Side-chain changes in a minibinder against Rad51

A binder for this site on the DNA repair recombinase Rad51 has to cover nonpolar side chains that lie among arginines and exposed backbone. Burying the nonpolar surface is favorable, but any polar group that loses its water in the process needs a new partner.

The Rad51 target sequence is: MSRLEFEPGLACCRVPSARSPILHELVCSRLAETAGTAYWIDAGNVASTRALYDCASSPRVLDSLRIARSFTAYQHHSIVRRVVEEATPRTSVIVAPNVVGRYRDDDVPAWEREELLAASLETLAELGRALEVPVLITVASDSAEERVAEHADHRVECVRTREGVRLEGDGAETMGYWQGAYWQTTIPYWVDCCGVADRIDPVVAAADRGLFDAAPEPGGSSGGSPWTPGTEASG

The starting binder, 71 residues long, is: GLTFDDVVRFLQTDDGFETVDNDPIDALLRTYGVDDEELRRKMKEALDDAPDDDELFEDLQEIMKEYQRRQ

Backbone model:
Amino acid sequence: MSRLEFEPGLACCRVPSARSPILHELVCSRLAETAGTAYWIDAGNVASTRALYDCASSPRVLDSLRIARSFTAYQHHSIVRRVVEEATPRTSVIVAPNVVGRYRDDDVPAWEREELLAASLETLAELGRALEVPVLITVASDSAEERVAEHADHRVECVRTREGVRLEGDGAETMGYWQGAYWQTTIPYWVDCCGVADRIDPVVAAADRGLFDAAPEPGGSSGGSPWTPGTEASG
Amino acid sequence: GLTFDDVVRFLQTDDGFETVDNDPIDALLRTYGVDDEELRRKMKEALDDAPDDDELFEDLQEIMKEYQRRQ
């Protein structure tokens, strides 16, 4: 199986910038391969229509995406509560890019912003666990990551490379790349500048991971990609 | 008629989910019964193009001033 697989629960995705297209690519790939509605809780206008269409393999991929845009902390929190009412176990994914962004607005007292952020993160984490649905939030700085870390079930670093998006998870390095609409978990991480996976002995690495067909020689196993943390270089 | 204060209030309080192509501007104009293609186009462009919220609401304010002059 060459499909990207997300773990249920709240994943904190470290991205290089608030508007990084990595989340758009992840969501579009998920929607191309799974049934169900995706819910996007936007902050800071990350959900650009152009960016979403640029990442979708076809326009129909986006038919099951639903977006709510926020401009205040209260509104963002209200949208989080709304998704609790909307989401079901058949939900494909819930995403909230730039999740701390609305809780820095100075027209809400600082103590209240912190309480609202904590409540939103705990609600998303509990929702993801209860429904067994992946919930992806993004942060673009160390300080933002620190604010969300205690609430997240998973930590993922997202890095753009010449070969695609690399995802790195907590404590174990598992790498993957997009190849068109397909997610490929690469067994080897030593690939030189030419990016030729077939120079690697996939038998050894595939046995350790069990997640994908390697280069055409022995190899492959089907399966999902684990989460990995990473830093994206934005283009 | 629709005022800039109405636009701000709607955008800052609406918590509805919409499809990719049916964004908050469409929901706003539908709510206030406004059928003005130029206004819709300009507001949707501002929503997509503005680099941050301050620029967005500045752009919307200018768009609303132009709209009010046409009324």
């Amino acid at each position: 199986m060459s499909r990207l697989e997300f773990e249920p629960g709240l994943a904190c995705c470290r991205v290089p910038s608030a508007r990084s297209p990595i989340l758009h690519e992840l969501v579009c790939s998920r929607l191309a391969e799974t049934a169900g509605t995706a819910y996007w809780i936007d902050a800071g206008n990350v959900a650009s229509t152009r960016a979403l269409y640029d990442c979708a393999s076809s326009p129909r991929v986006l038919d099951s995406l639903r977006i709510a845009r926020s401009f205040t902390a209260y509104q963002h929190h209200s949208i989080v509560r709304r998704v609790v009412e909307e989401a079901t176990p058949r939900t494909s994914v819930i995403v909230a890019p730039n999740v701390v962004g609305r809780y820095r607005d100075d027209d809400v007292p600082a103590w209240e912003r912190e309480e609202l952020l904590a409540a939103s993160l705990e609600t998303l984490a509990e929702l993801g666990r209860a429904l067994e649905v992946p919930v992806l939030i993004t942060v673009a700085s160390d300080s933002a990551e620190e604010r969300v870390a205690e609430h997240a079930d998973h930590r993922v670093e997202c890095v753009r490379t010449r070969e695609g998006v690399r995802l790195e998870g907590d404590g174990a390095e598992t790498m993957g790349y997009w190849q068109g609409a397909y997610w490929q978990t690469t067994i080897p991480y030593w690939v030189d500048c030419c990016g030729v996976a077939d120079r690697i002995d996939p038998v050894v690495a595939a046995a350790d991971r069990g997640l994908f067909d390697a280069a055409p020689e022995p190899g492959g196993s089907s399966g999902g990609s684990p989460w990995t943390p990473g830093t994206e270089a934005s283009g | 008629g629709l005022t800039f204060d109405d636009v701000v209030r709607f955008l800052q309080t609406d918590d509805g989910f919409e499809t990719v192509d049916n964004d908050p501007i469409d929901a706003l104009l539908r709510t206030y019964g406004v059928d003005d293609e130029e206004l819709r186009r300009k507001m949707k462009e501002a929503l997509d193009d503005a680099p941050d919220d301050d620029e967005l609401f500045e752009d919307l304010q200018e768009i609303m001033k132009e709209y009010q002059r046409r009324q």

All structures and outcomes here reflect how a structure prediction model sees the interface, and none is a laboratory measurement.

Binder residues 14 to 21 form a loop that runs along a target strand and the neighboring helices, while the binder's first and fourth helices meet the target's loop residue F71. A script chooses the changes, all in the binder. Each variant is built from and compared with the parent, the best design so far.

Q12K leaves predicted affinity about the same. In the binder's first helix, glutamine and lysine both rest against the target's T72. The added positive charge finds no evident partner, and the starting design remains the parent.

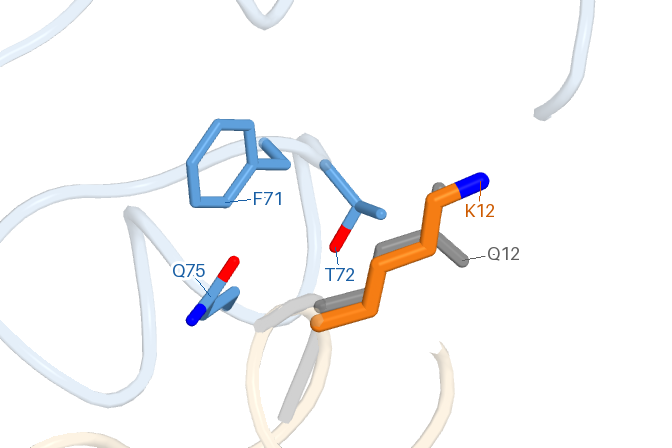
Q12K near target F71, T72 and Q75, with the old side chain in gray, the new one in orange and target residues in blue. Throughout, dashed lines are the polar contacts of just the one model drawn; the text goes by what most predictions agree on, which may be fewer bonds.

T13H+F17N is expected to be a much weaker binder. The model cannot place it reliably on Rad51. In the parent, binder T13 only grazes target Q75, whereas F17 sits between a sheet and a helix, among the target's Y39, I41, R66, I67, A68, I79, R82 and V83. A small polar amide is a poor match for this largely nonpolar pocket, so F17N is the likelier cause, although it is not isolated.

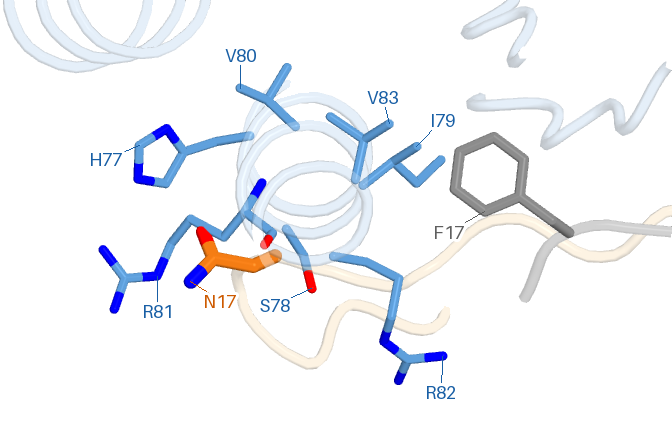
F17N, laid onto the parent's pose, beside the target stretch from H77 to V83.

With D15W+D48G+P51W, predicted affinity falls. The binder's D15 hydrogen-bonds to target S78, lies against I79 and forms a salt bridge with R82. Tryptophan gives up all of this, although neighboring D14 takes over the bond to S78. In the binder's third helix, position 48 has little contact before or after, and in the following loop W51 gains packing against target R19. The losses at position 15, and perhaps the cost of glycine in a helix, may outweigh that gain.

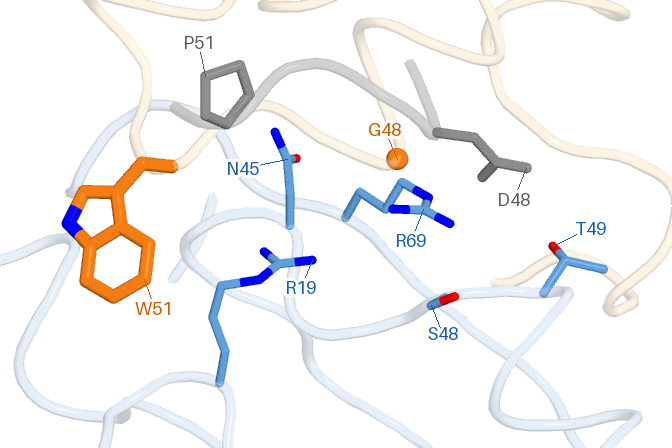
D48G and P51W with target R19, N45, S48, T49 and R69.

L11I+V20P underperforms in silico. Isoleucine preserves binder L11's packing against target F71 and its backbone hydrogen bond to Q75. The loop changes more: V20 occupies a patch formed by target T49, Y53, L62 and L65, but P20 makes no lasting contact. Binder D21 also loses its hydrogen bond to target Y53, while E18 gains a salt bridge with target R69. The loop appears to shift, and either change could be responsible.

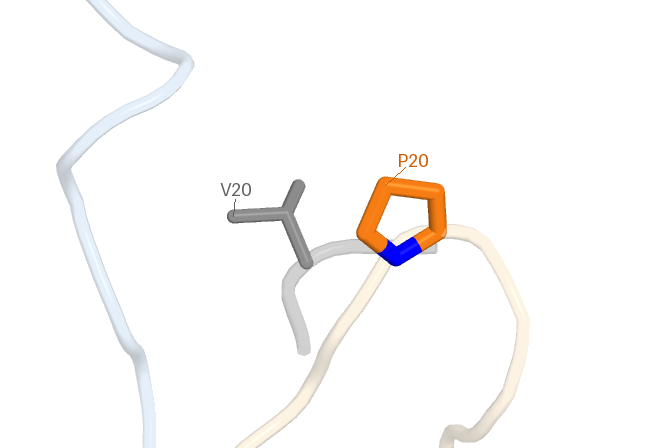
V20P with the parent laid onto the variant's pose, and no target residue close enough to draw.

E18D+P51D has no clear effect on predicted affinity. Binder residue 18 pairs with the target's strand residue I67 through a backbone-to-backbone hydrogen bond, which survives the shorter side chain. Position 51 only brushes target R19 as either proline or aspartate, so no salt bridge results.

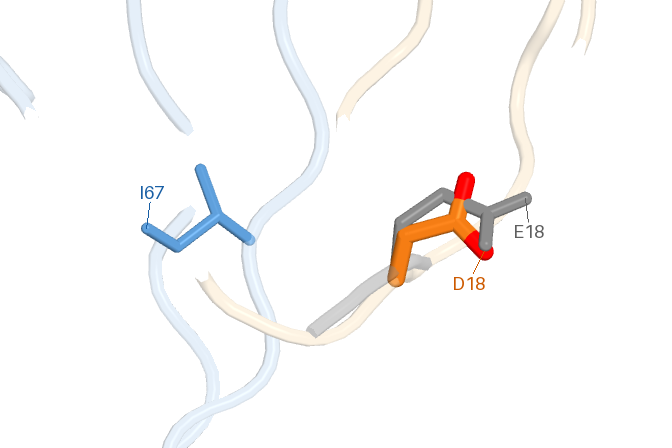
E18D beside target I67.

L11K is expected to reduce affinity sharply. No dependable bound arrangement emerges. Because this change stands alone, it shows that binder position 11 matters. Leucine covers the aromatic ring of target F71, and lysine probably brings a charge into a place that needs a nonpolar surface.

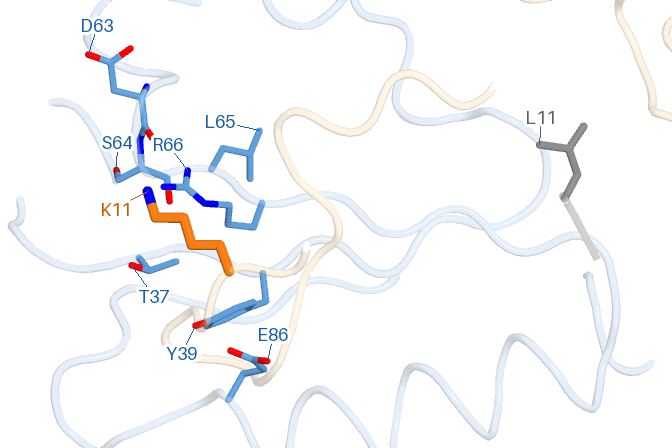
L11K, laid onto the parent's pose, with target T37, Y39, D63 to R66 and E86 drawn.

Q12K+D15T+V20P outperforms the parent in silico. Binder K12 now reaches target F71 as well as T72. T15 stays against target S78 and I79 and replaces the salt bridge to R82 with a hydrogen bond. P20, which was disengaged alongside L11I, here settles against target Y53, L65 and I67, so its effect seems to depend on the surrounding sequence. Threonine and proline may suit this loop by restricting its motion, but neither can be credited individually. All three changes are carried into the new parent.

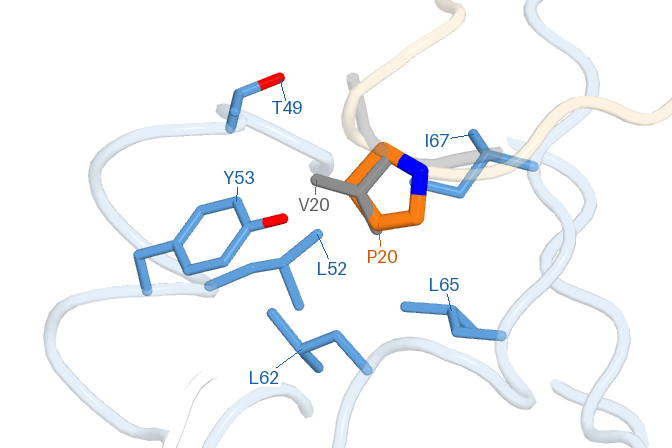
V20P among target T49, L52, Y53, L62, L65 and I67.

E18Y is expected to be a stronger binder. Like glutamate, tyrosine holds target I67 through its backbone, and its ring shows no contact that explains the gain. Elsewhere, binder D48 acquires a hydrogen bond to target T49, and P20 moves off I67. Tyrosine's preference for extended backbone geometry could help the strand pairing, though this is an inference. The variant becomes the parent.

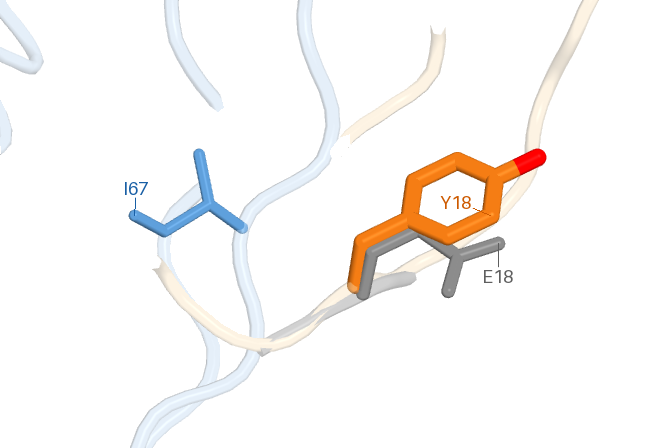
E18Y beside target I67.

Predicted affinity falls steeply with L11W+Y18H+F57H. Binder W11 still meets target F71 and Q75, and H18 keeps the backbone bond to I67. In the fourth helix, however, H57 no longer holds the contact that F57 makes with target F71, and the binder's loop slips from target S78 and L62. A more polar ring at 57, crowding at 11 and the loss of Y18 could each contribute.

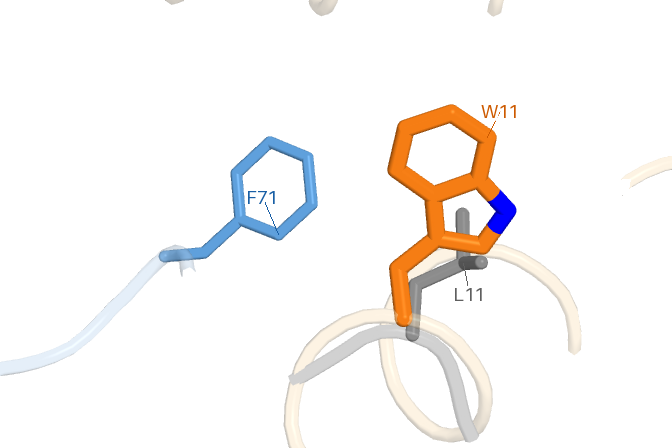
L11W beside target F71.

L11M+P24I is expected to enhance affinity. Methionine, flexible and nonpolar, retains leucine's contacts with target F71 and Q75. In the binder's second helix, I24 makes less contact with target R69 than proline does. Meanwhile binder K12 packs against target F71, and the backbone of P51 gains a hydrogen bond to target R19. A small adjustment of the binder's helices might account for this, since neither new side chain adds a contact. Both changes are carried forward.

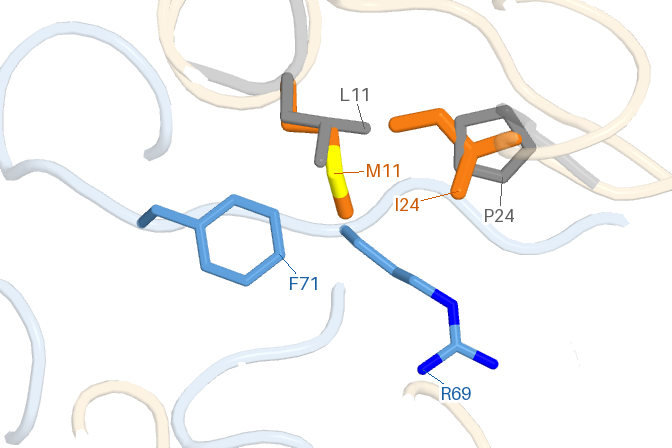
L11M and P24I with target R69 and F71.

P51E performs about as well as the parent in silico. The binder's backbone hydrogen bond to target R19 disappears, and the glutamate hardly engages that arginine. The bond therefore seems dispensable, and the parent keeps its proline.

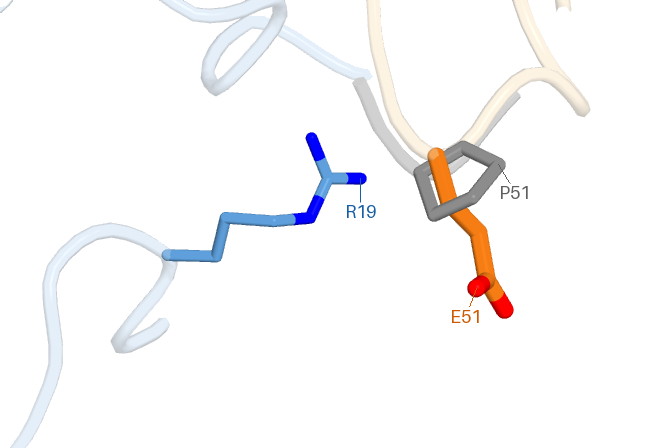
P51E near target R19.

T15N+F17Q+F57L is expected to be a far weaker binder. Binder N15 loses threonine's hydrogen bonds to target R82 and its packing against I79. Q17 leaves the pocket and only skims R82, while L57 fails to stay in contact with target F71. Both main nonpolar contacts are disturbed together, so the loss cannot be apportioned, but it agrees with the earlier result for an amide at position 17.

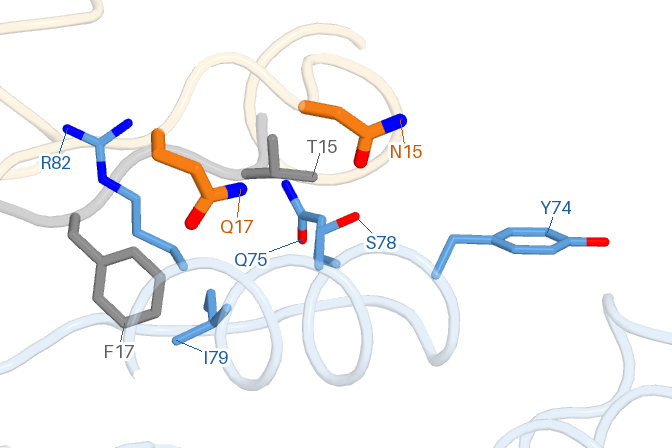
F17Q and T15N near target Y74, Q75, S78, I79 and R82, with the parent laid onto the variant's pose.

With M11L+K12Q, predicted affinity is essentially unchanged. Both changes restore starting residues. Binder L11 makes the same contacts as methionine, and Q12 keeps target T72 while releasing F71. Leucine and methionine thus appear interchangeable here, which points tentatively to P24I as the source of the earlier gain. The parent retains M11 and K12.

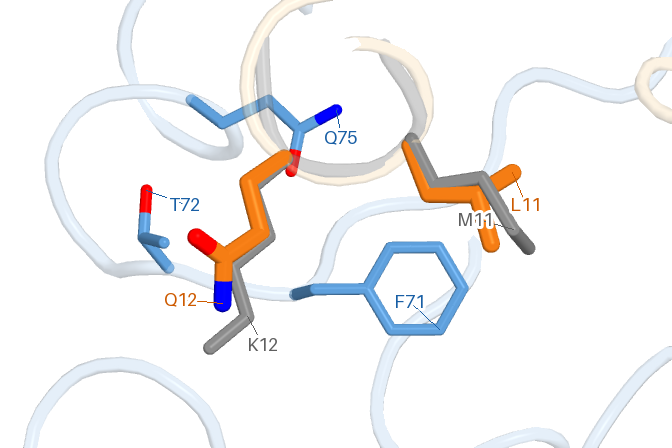
M11L and K12Q with target F71, T72 and Q75.

F17L+L56V underperforms severely in silico. The model finds no convincing way to seat it on the target. Both changes keep nonpolar character but shrink the side chain, at binder F17 in the pocket and at L56 against target F71. Poorer filling of either site could be responsible, as could valine's lower preference for a helix.

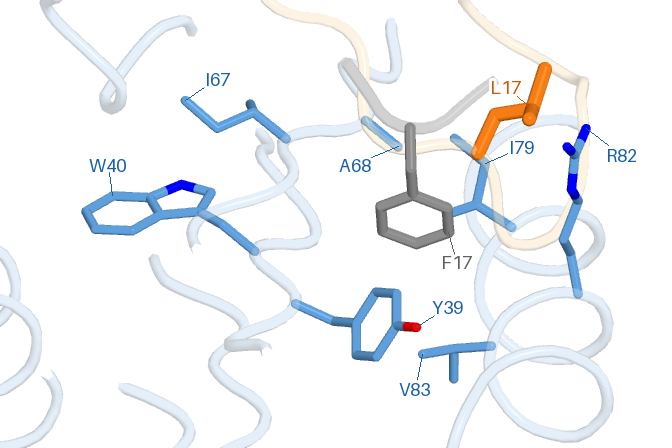
F17L, laid onto the parent's pose, among target Y39, W40, I67, A68, I79, R82 and V83.

Y18D+D48L is expected to reduce affinity greatly. Its position on Rad51 is too uncertain for contacts to be read. In the parent, binder D48 hydrogen-bonds to the backbone of target T49 and R50, which a leucine side chain cannot do. Aspartate at 18 is tolerated in an earlier variant, which casts suspicion on D48L, but here it also removes the favorable tyrosine.

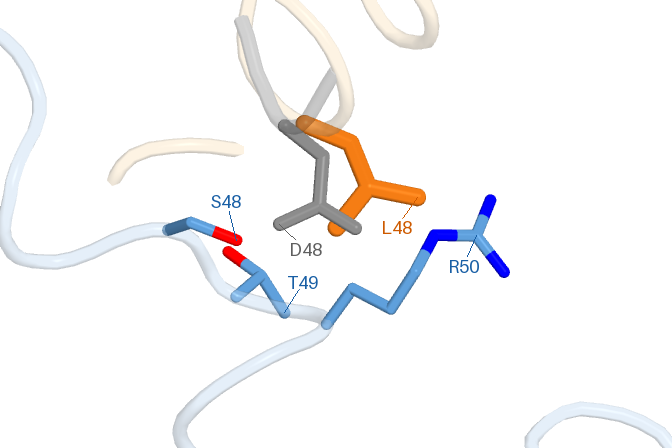
D48L beside target S48, T49 and R50.

For T13L+P20N+P51Q, predicted affinity falls. Binder position 13 remains at the margin of target Q75, and Q51 loses the backbone bond to target R19, a loss that P51E tolerates. N20 gives up proline's packing against target L62 and L65, and neighboring T19 leaves target R66, although binder D21 gains contacts with target T49 and I67. A polar amide facing the leucine patch is the most plausible cause.

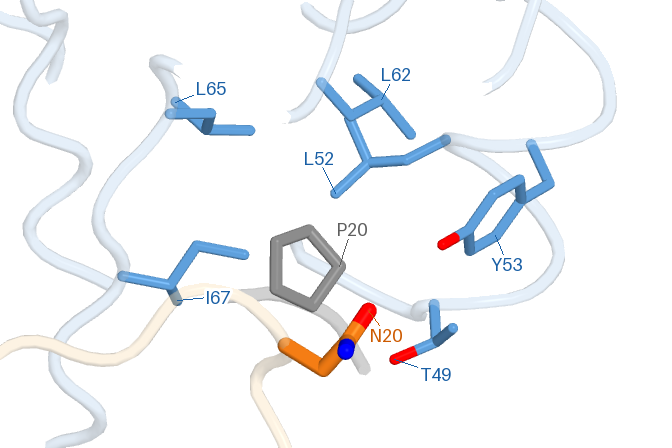
P20N among target T49, L52, Y53, L62, L65 and I67.

F17I+D49N is expected to bind about as well as the parent. Binder I17 keeps target Y39, R66 and R82 and adds E86, but no longer reaches I41, I67, A68, I79 or V83. In the third helix, N49 loses aspartate's salt bridge to target R50. The contacts do not explain why these losses cost so little. The result does show that the model can accept a nonaromatic residue at 17, and the parent is kept.

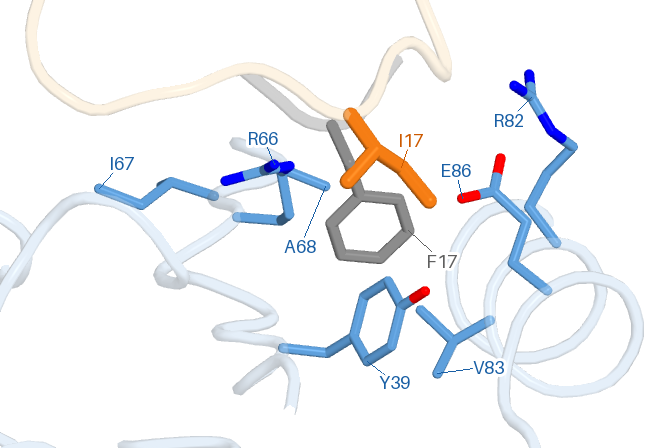
F17I among target Y39, R66, I67, A68, R82, V83 and E86.

The best design overall carries L11M+Q12K+D15T+E18Y+V20P+P24I. It is expected to be a much stronger binder than the starting design, and its interface is modelled with confidence.

Its sequence is: GLTFDDVVRFMKTDTGFYTPDNDIIDALLRTYGVDDEELRRKMKEALDDAPDDDELFEDLQEIMKEYQRRQ

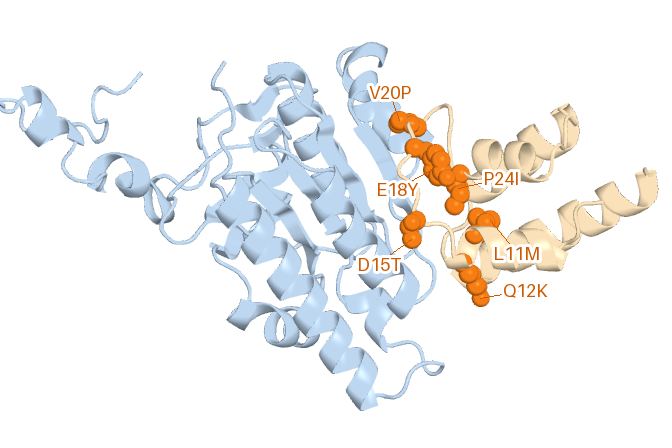
The final complex, with the target in pale blue, the binder in pale orange and side chains that differ from the start as orange spheres.

The predictions favor a binder that covers two nonpolar sites on Rad51. The pocket around target Y39, I79 and V83 calls for a hydrophobic residue at binder position 17. Phenylalanine fills it most completely and isoleucine is tolerated, whereas variants with asparagine, glutamine or leucine fare badly, always alongside other changes. Target F71 is best served by methionine or leucine at binder 11, together with L56 and F57. Lysine at 11 should be avoided, and smaller or more polar residues at 56 and 57 are suspect.

Around these sites, the predictions favor tyrosine at binder 18, whose backbone pairs with target I67, and a compact nonpolar residue at 20 against target L62 and L65, with proline depending on context. They also support a small hydrogen-bonding side chain, threonine or aspartate, at 15 near target R82, an aspartate at 48 for the backbone of target T49 and R50, and, more tentatively, isoleucine at 24. Binder positions 12 and 51 accept some variation. Charge pairing with the target's arginines appears to matter less than nonpolar packing and hydrogen bonds to its backbone.